The target is a bacterial ABC transporter domain-containing protein.

Target sequence: MASPDVALRAVGLKKHFGGLTAVSDVSVDVHTGEIHAVIGPNGAGKSTLINLLSGDLSVSAGEIMLGHDDITRLAPDRRARAGLGRSYQKTTIFPQFTAQENVRLAAQAHAASPLKMFGNVFSDADVNRRTREALEQAGLASRAQMTATHLSHGEQRQLEIAMVLATQPRIILLDEPLAGMGQSEARKVVDLIASLKKGRAVLVVEHDMDAVFELADRLTVMADGHVIASGLPQDVRTDPAVRLAYLGVEEDAA

Starting minibinder sequence: MKKKKKKKSLEKYEKLLEKMLKRLESFDESSSLEDVQKEFADGYLKLKKRFKKDGGDSEEGEELFYNMARQFYLGFNSVVRRLRRRRQRRRQ

All structures and outcomes here were predicted by computation, and none was measured in an assay.

Trial 1 made Y44L in the binder's second helix, where Tyr44 lay against target Phe97. The variant was predicted to be a far weaker binder than the parent sequence and was dropped. It could not be placed reliably on the target, suggesting that leucine was a poor replacement for a broad aromatic ring.

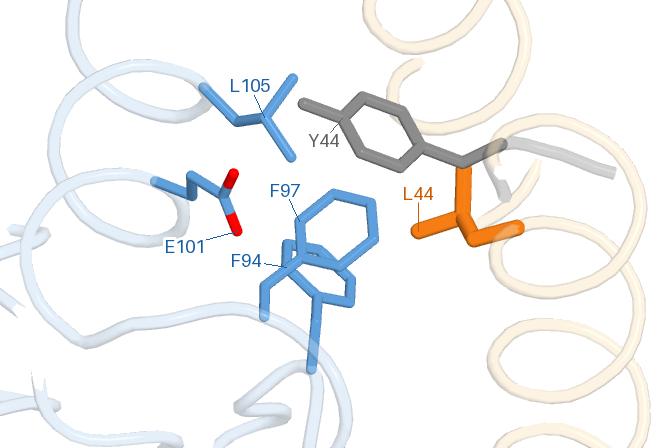
Y44L near target Phe94, Phe97 and Leu105, with the old side chain gray, the new one orange and target residues blue. The close-ups each come from a single predicted structure, whose polar contacts are dashed; a bond that most other predictions lack is treated as absent in the text.

Trial 2, F76E, replaced a third-helix ring that touched target Phe94. The computed effect on binding was a large reduction, and the substitution was discarded. No dependable binding geometry emerged; a negative charge was probably costly beside this hydrophobic patch.

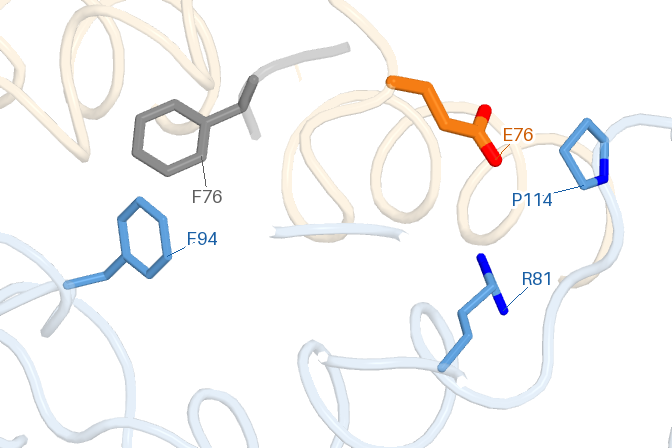
F76E laid onto the earlier design's pose, near target Arg81, Phe94 and Pro114.

Trial 3, E63D, shortened a third-helix acid lying near target Asp124. Predicted affinity held steady, and the parent sequence stayed. Binder Ala41 picked up target Gln96, but Asp63 still faced a like charge, presumably leaving any repulsion unrelieved.

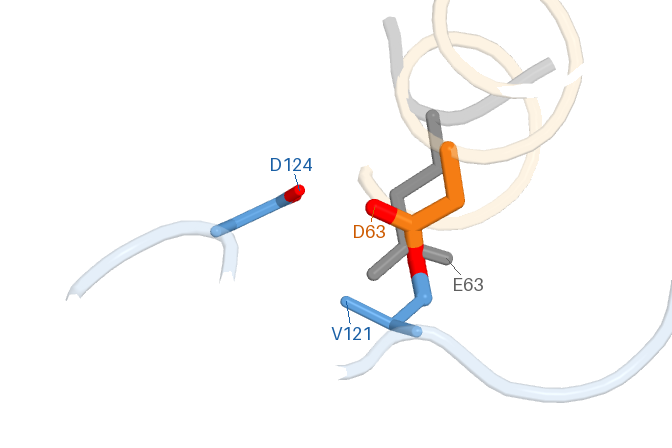
E63D near target Val121 and Asp124.

Trial 4 combined R70Y, L74V and Q92Y. In the third helix, Arg70 had touched target Gln108 and Ala112, and Leu74 had touched Ala109; the binder's terminal Gln92 had met target Phe17. The modelled hold became far looser, and the set was rejected. The complex was too uncertain to interpret, and no single substitution could be blamed.

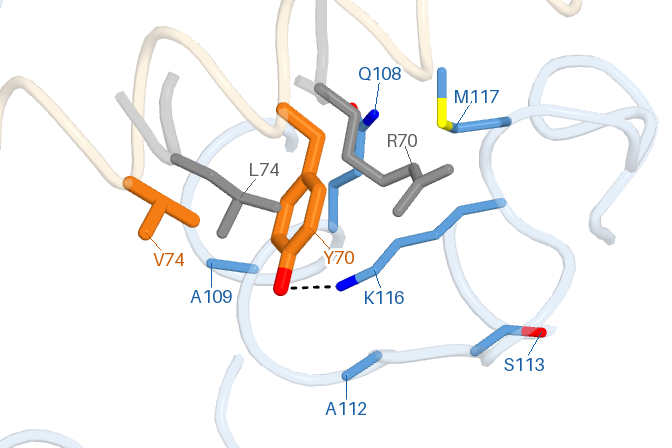
R70Y and L74V near target Gln108, Ala109 and Ala112.

Trial 5 tried R89E, late in the third helix, where arginine had no consistent target partner. Binding rose, per the model, and this became the parent sequence. Glu89 only grazed target Leu57, while binder Glu63 gained contact with target Asn120. These contacts explained little, although an acid may have tempered the binder's very basic tail.

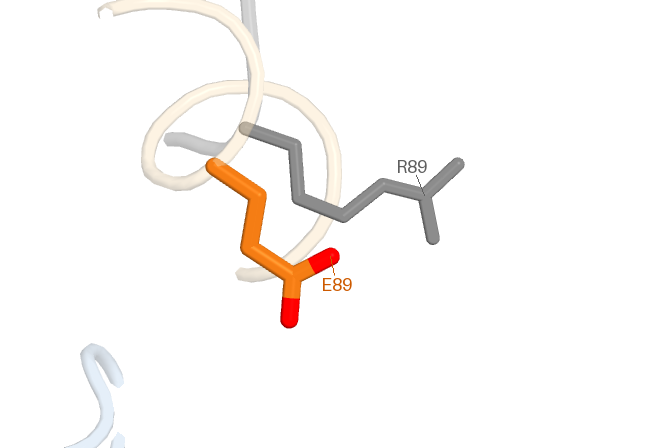
R89E, with no target residue close enough to be drawn.

Trial 6 introduced Y66N in the third helix, where Tyr66 rested on target Arg104. The variant matched the parent sequence in predicted binding and was not kept. Asn66 hydrogen-bonded to target Arg104 and Asp124, while binder Glu63 lost target Asn120. The new polar bonds may have just offset the lost packing.

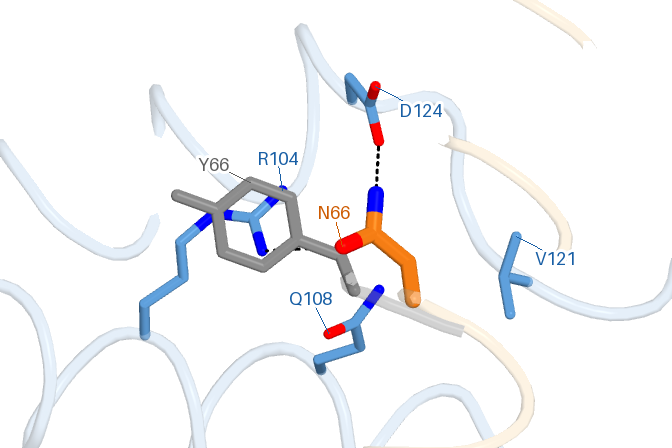
Y66N near target Arg104, Gln108 and Asp124.

Trial 7 made R81M at a third-helix position touching target Pro76 and Asp77. The variant was a stronger binder in the prediction and became the parent sequence. Met81 kept both contacts, and binder Arg85 gained a hydrogen bond to the backbone of target Gly55. Arginine had formed no salt bridge with Asp77, so a flexible nonpolar chain plausibly served better against the proline.

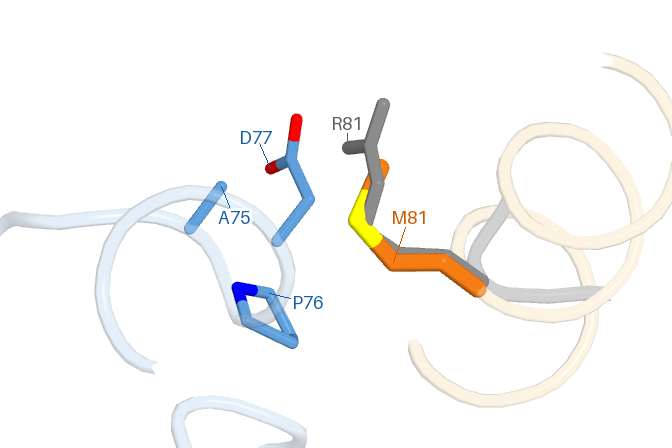
R81M near target Ala75, Pro76 and Asp77.

Trial 8, Y66W, enlarged the residue that leaned on target Arg104 and bonded through its backbone to Gln108. The computed effect was neutral, so the parent sequence remained. Trp66 still met target Arg104, and binder Arg70 gained a bond to the backbone of target Ser113. Position 66 appeared tolerant of both small and large side chains.

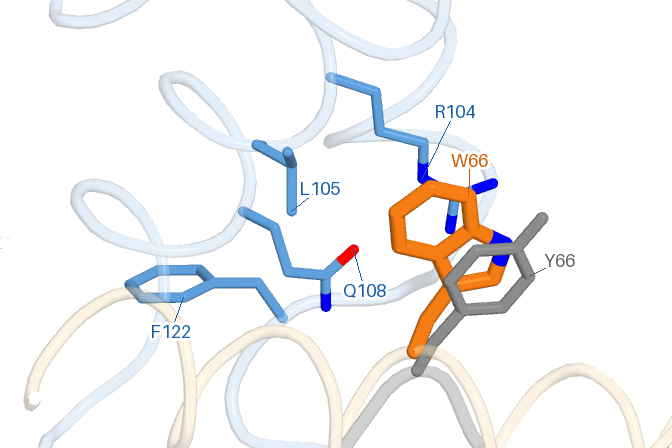
Y66W near target Arg104, Leu105 and Gln108.

Trial 9, R70Q, replaced an arginine that hydrogen-bonded to the backbone of target Gln108, Ala109 and Ala111 and packed against Gln108, Ala109 and Pro114. Predicted affinity fell, and Arg70 was retained. Gln70 touched target Gln108 and Ala112 without those bonds. A long, positive side chain probably suited the exposed carbonyls at the end of this target helix.

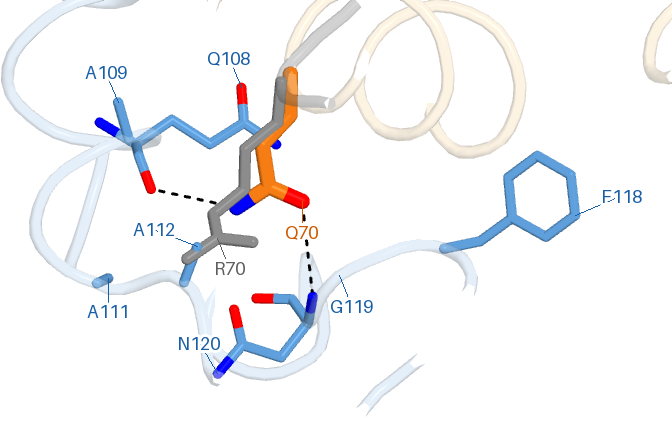
R70Q near target Gln108, Ala109, Ala111 and Ala112.

Trial 10 combined Q37M and K38E in the second helix with L74I in the third. Gln37 had bonded to the backbone of target Lys90 and Ile93 and touched Phe94, Lys38 had no regular partner, and Leu74 had met target Ala109. The predicted hold was looser, and the set was dropped. Met37 touched target Thr92 and Phe94, Glu38 stayed free, and Ile74 reached target Ala109 and Ala112. Binder Ala41 lost target Phe97, and Arg70 lost its packing against Ala109. Losing glutamine's hydrogen bonds was a plausible cause, though it was not isolated.

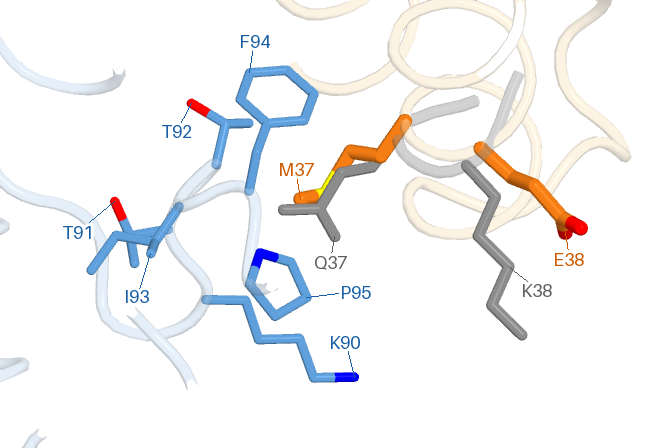
Q37M and K38E near target Lys90, Thr92, Ile93 and Phe94.

Trial 11 tried E63H, Y66N and R85H, all in the third helix. Glu63 had touched target Asn120, and Tyr66 had engaged Arg104 and Gln108; Arg85 had bonded to the target's Gly55 backbone and touched Asp56 and Pro76. Modelled binding held steady, and the parent sequence stood. His63 bonded to target Asp124, Asn66 to Arg104, Asp124 and Gln108, and His85 to the Asp56 backbone. Binder Arg70 lost its Ala109 packing and Ala111 bond, so gains and losses may have cancelled.

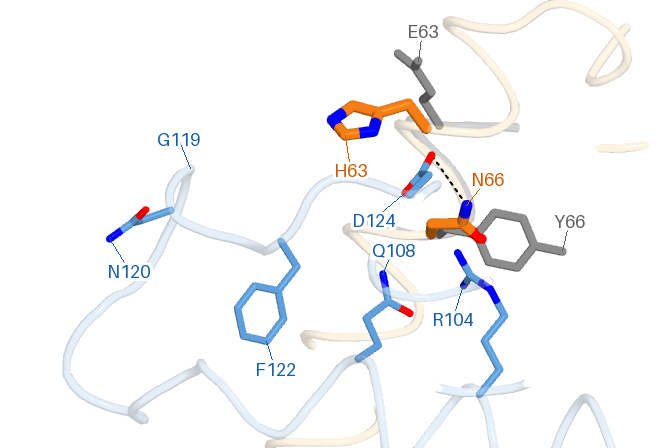
Y66N and E63H near target Arg104, Gln108, Asn120 and Asp124.

Trial 12 introduced R84T in the third helix, where Arg84 lay against target Tyr88 and hydrogen-bonded to Thr91. The variant fell far short of the parent sequence in predicted binding and was discarded. Its placement on the target was unreliable; threonine was likely too short to reach either partner.

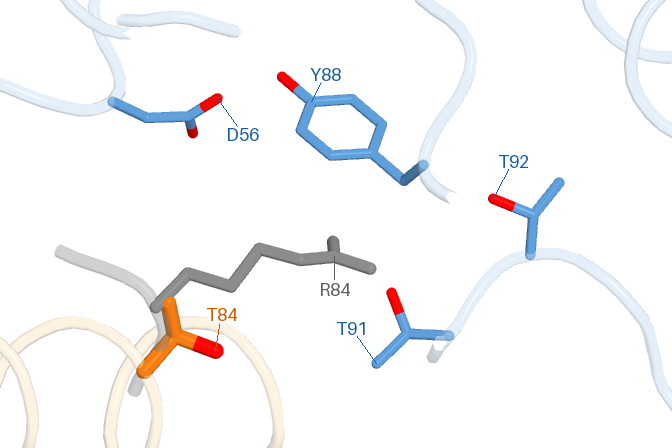
R84T near target Asp56, Tyr88 and Thr91.

Trial 13, E63R, reversed the charge of the residue touching target Asn120. The variant was predicted to bind about equally well and was not adopted. Arg63 met target Val121 but formed no salt bridge with Asp124, suggesting that charge alone mattered little here.

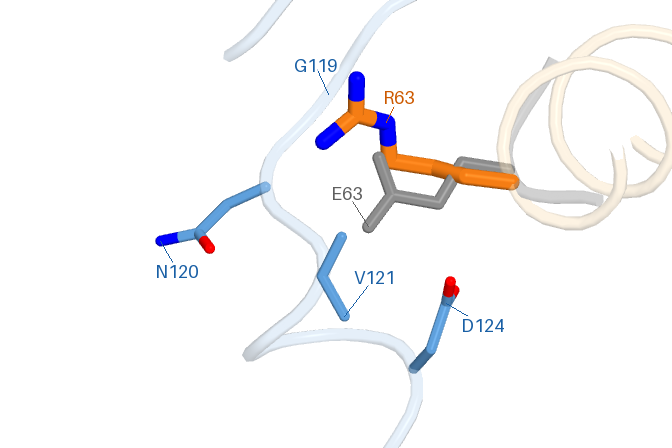
E63R near target Asn120, Val121 and Asp124.

Trial 14 combined E63H, Y66N and F76H. The old residues had contacted target Asn120, Arg104 with Gln108, and Phe94, respectively. The computed effect was an improvement, and the variant became the parent sequence. His63 and Asn66 made the same bonds as in trial 11, His76 only brushed target Phe94, and binder Arg70 lost its bond to target Ala111. Because trial 11 had shared two of these substitutions without a gain, adding His76 or keeping Arg85 may have mattered, but the contacts did not settle which.

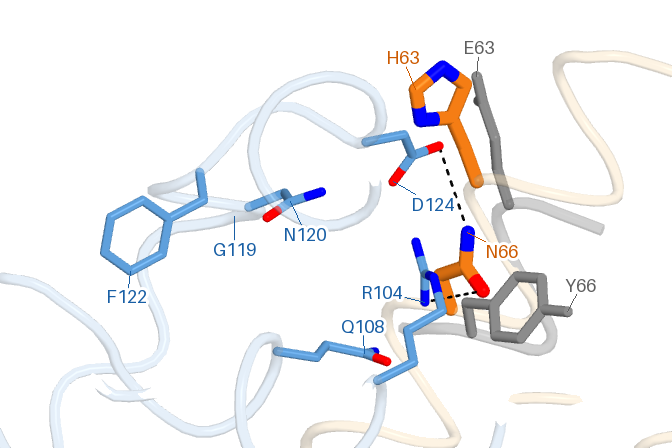
Y66N and E63H near target Arg104, Gln108, Asn120 and Asp124.

Trial 15, R84L, replaced the arginine engaging target Tyr88 and Thr91. Predicted affinity fell sharply, and Arg84 stayed. Leu84 found no lasting partner. Binder Leu64 gained target Phe118, but Met81 lost Asp77 and Arg85 lost Gly55 and Asp56. Together with the threonine result, this suggested that arginine's reach and polar tip anchored this end of the helix.

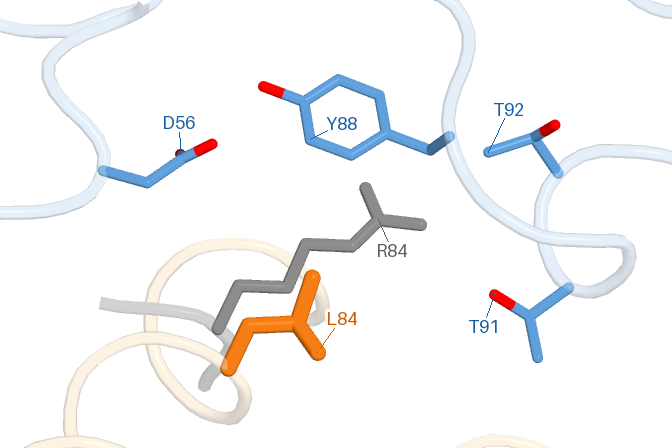
R84L near target Asp56, Tyr88 and Thr91.

Trial 16 made K48Y in the second helix, where Lys48 formed a salt bridge with target Glu101. The modelled hold was much looser, and the substitution was rejected. Tyr48 made no sustained contact, and binder Arg85 lost target Pro76. New contacts from binder His63 to target Asn120 and from Asn67 to the Gly119 backbone apparently could not replace the charge pair.

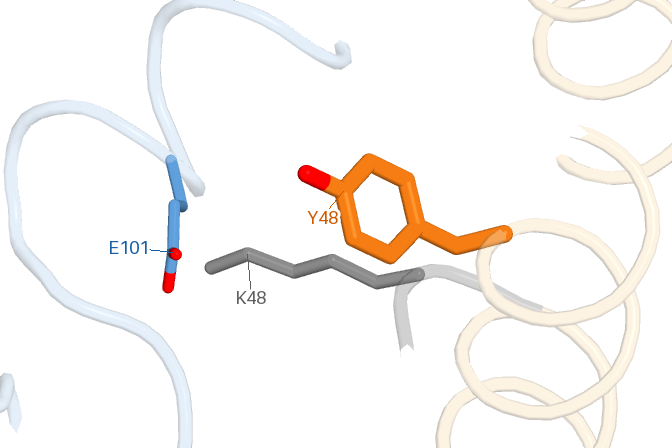
K48Y near target Glu101.

Trial 17 tried R70F, with Arg70 now resting only on target Gln108. Binding dropped steeply, per the model, and the parent sequence was kept. Phe70 touched target Gln108, Ala109 and Ala112, but binder Ala41, Tyr44 and Leu74 lost target Gln96, Leu105 and Ala109, respectively. The rigid ring may have displaced the binder, and like glutamine it lacked arginine's charge and reach.

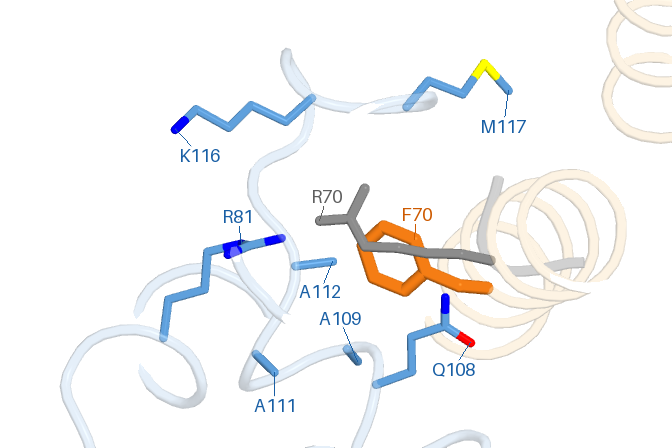
R70F near target Gln108, Ala109 and Ala112.

The best design came from trial 14 and carried E63H, Y66N, F76H, R81M and R89E. It was predicted to bind far better than the starting design, with a confidently modelled interface.

Final sequence: MKKKKKKKSLEKYEKLLEKMLKRLESFDESSSLEDVQKEFADGYLKLKKRFKKDGGDSEEGEHLFNNMARQFYLGHNSVVMRLRRRRQERRQ

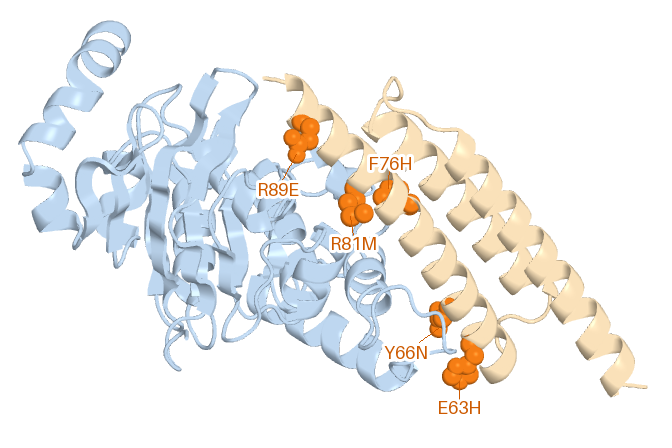
The final complex, with the target pale blue, the binder pale orange and side chains differing from the start as orange spheres.

The predictions favored an aromatic core, with binder Phe40, Tyr44 and Tyr73 covering target Phe94, Phe97 and Leu105, although only Tyr44 was varied. Around it, they favored long, positive side chains: Lys48 for target Glu101, Arg70 beside Gln108, and Arg84 for Tyr88 and Thr91. Binder Gln37, bonded to the target's Ile93 backbone, also seemed worth keeping.

Along the third helix, they favored methionine at 81 against target Pro76 and glutamate at 89, which in the final model formed a salt bridge with target Lys15 and hydrogen bonds with Ser58. Binder positions 63 and 66 were permissive, and their polar bonds to target Asp124 and Arg104 accompanied a gain only in the variant with His76. The predictions disfavored leucine at 44, a negative charge at 76, and neutral replacements at 48, 70 or 84, even where these added contacts.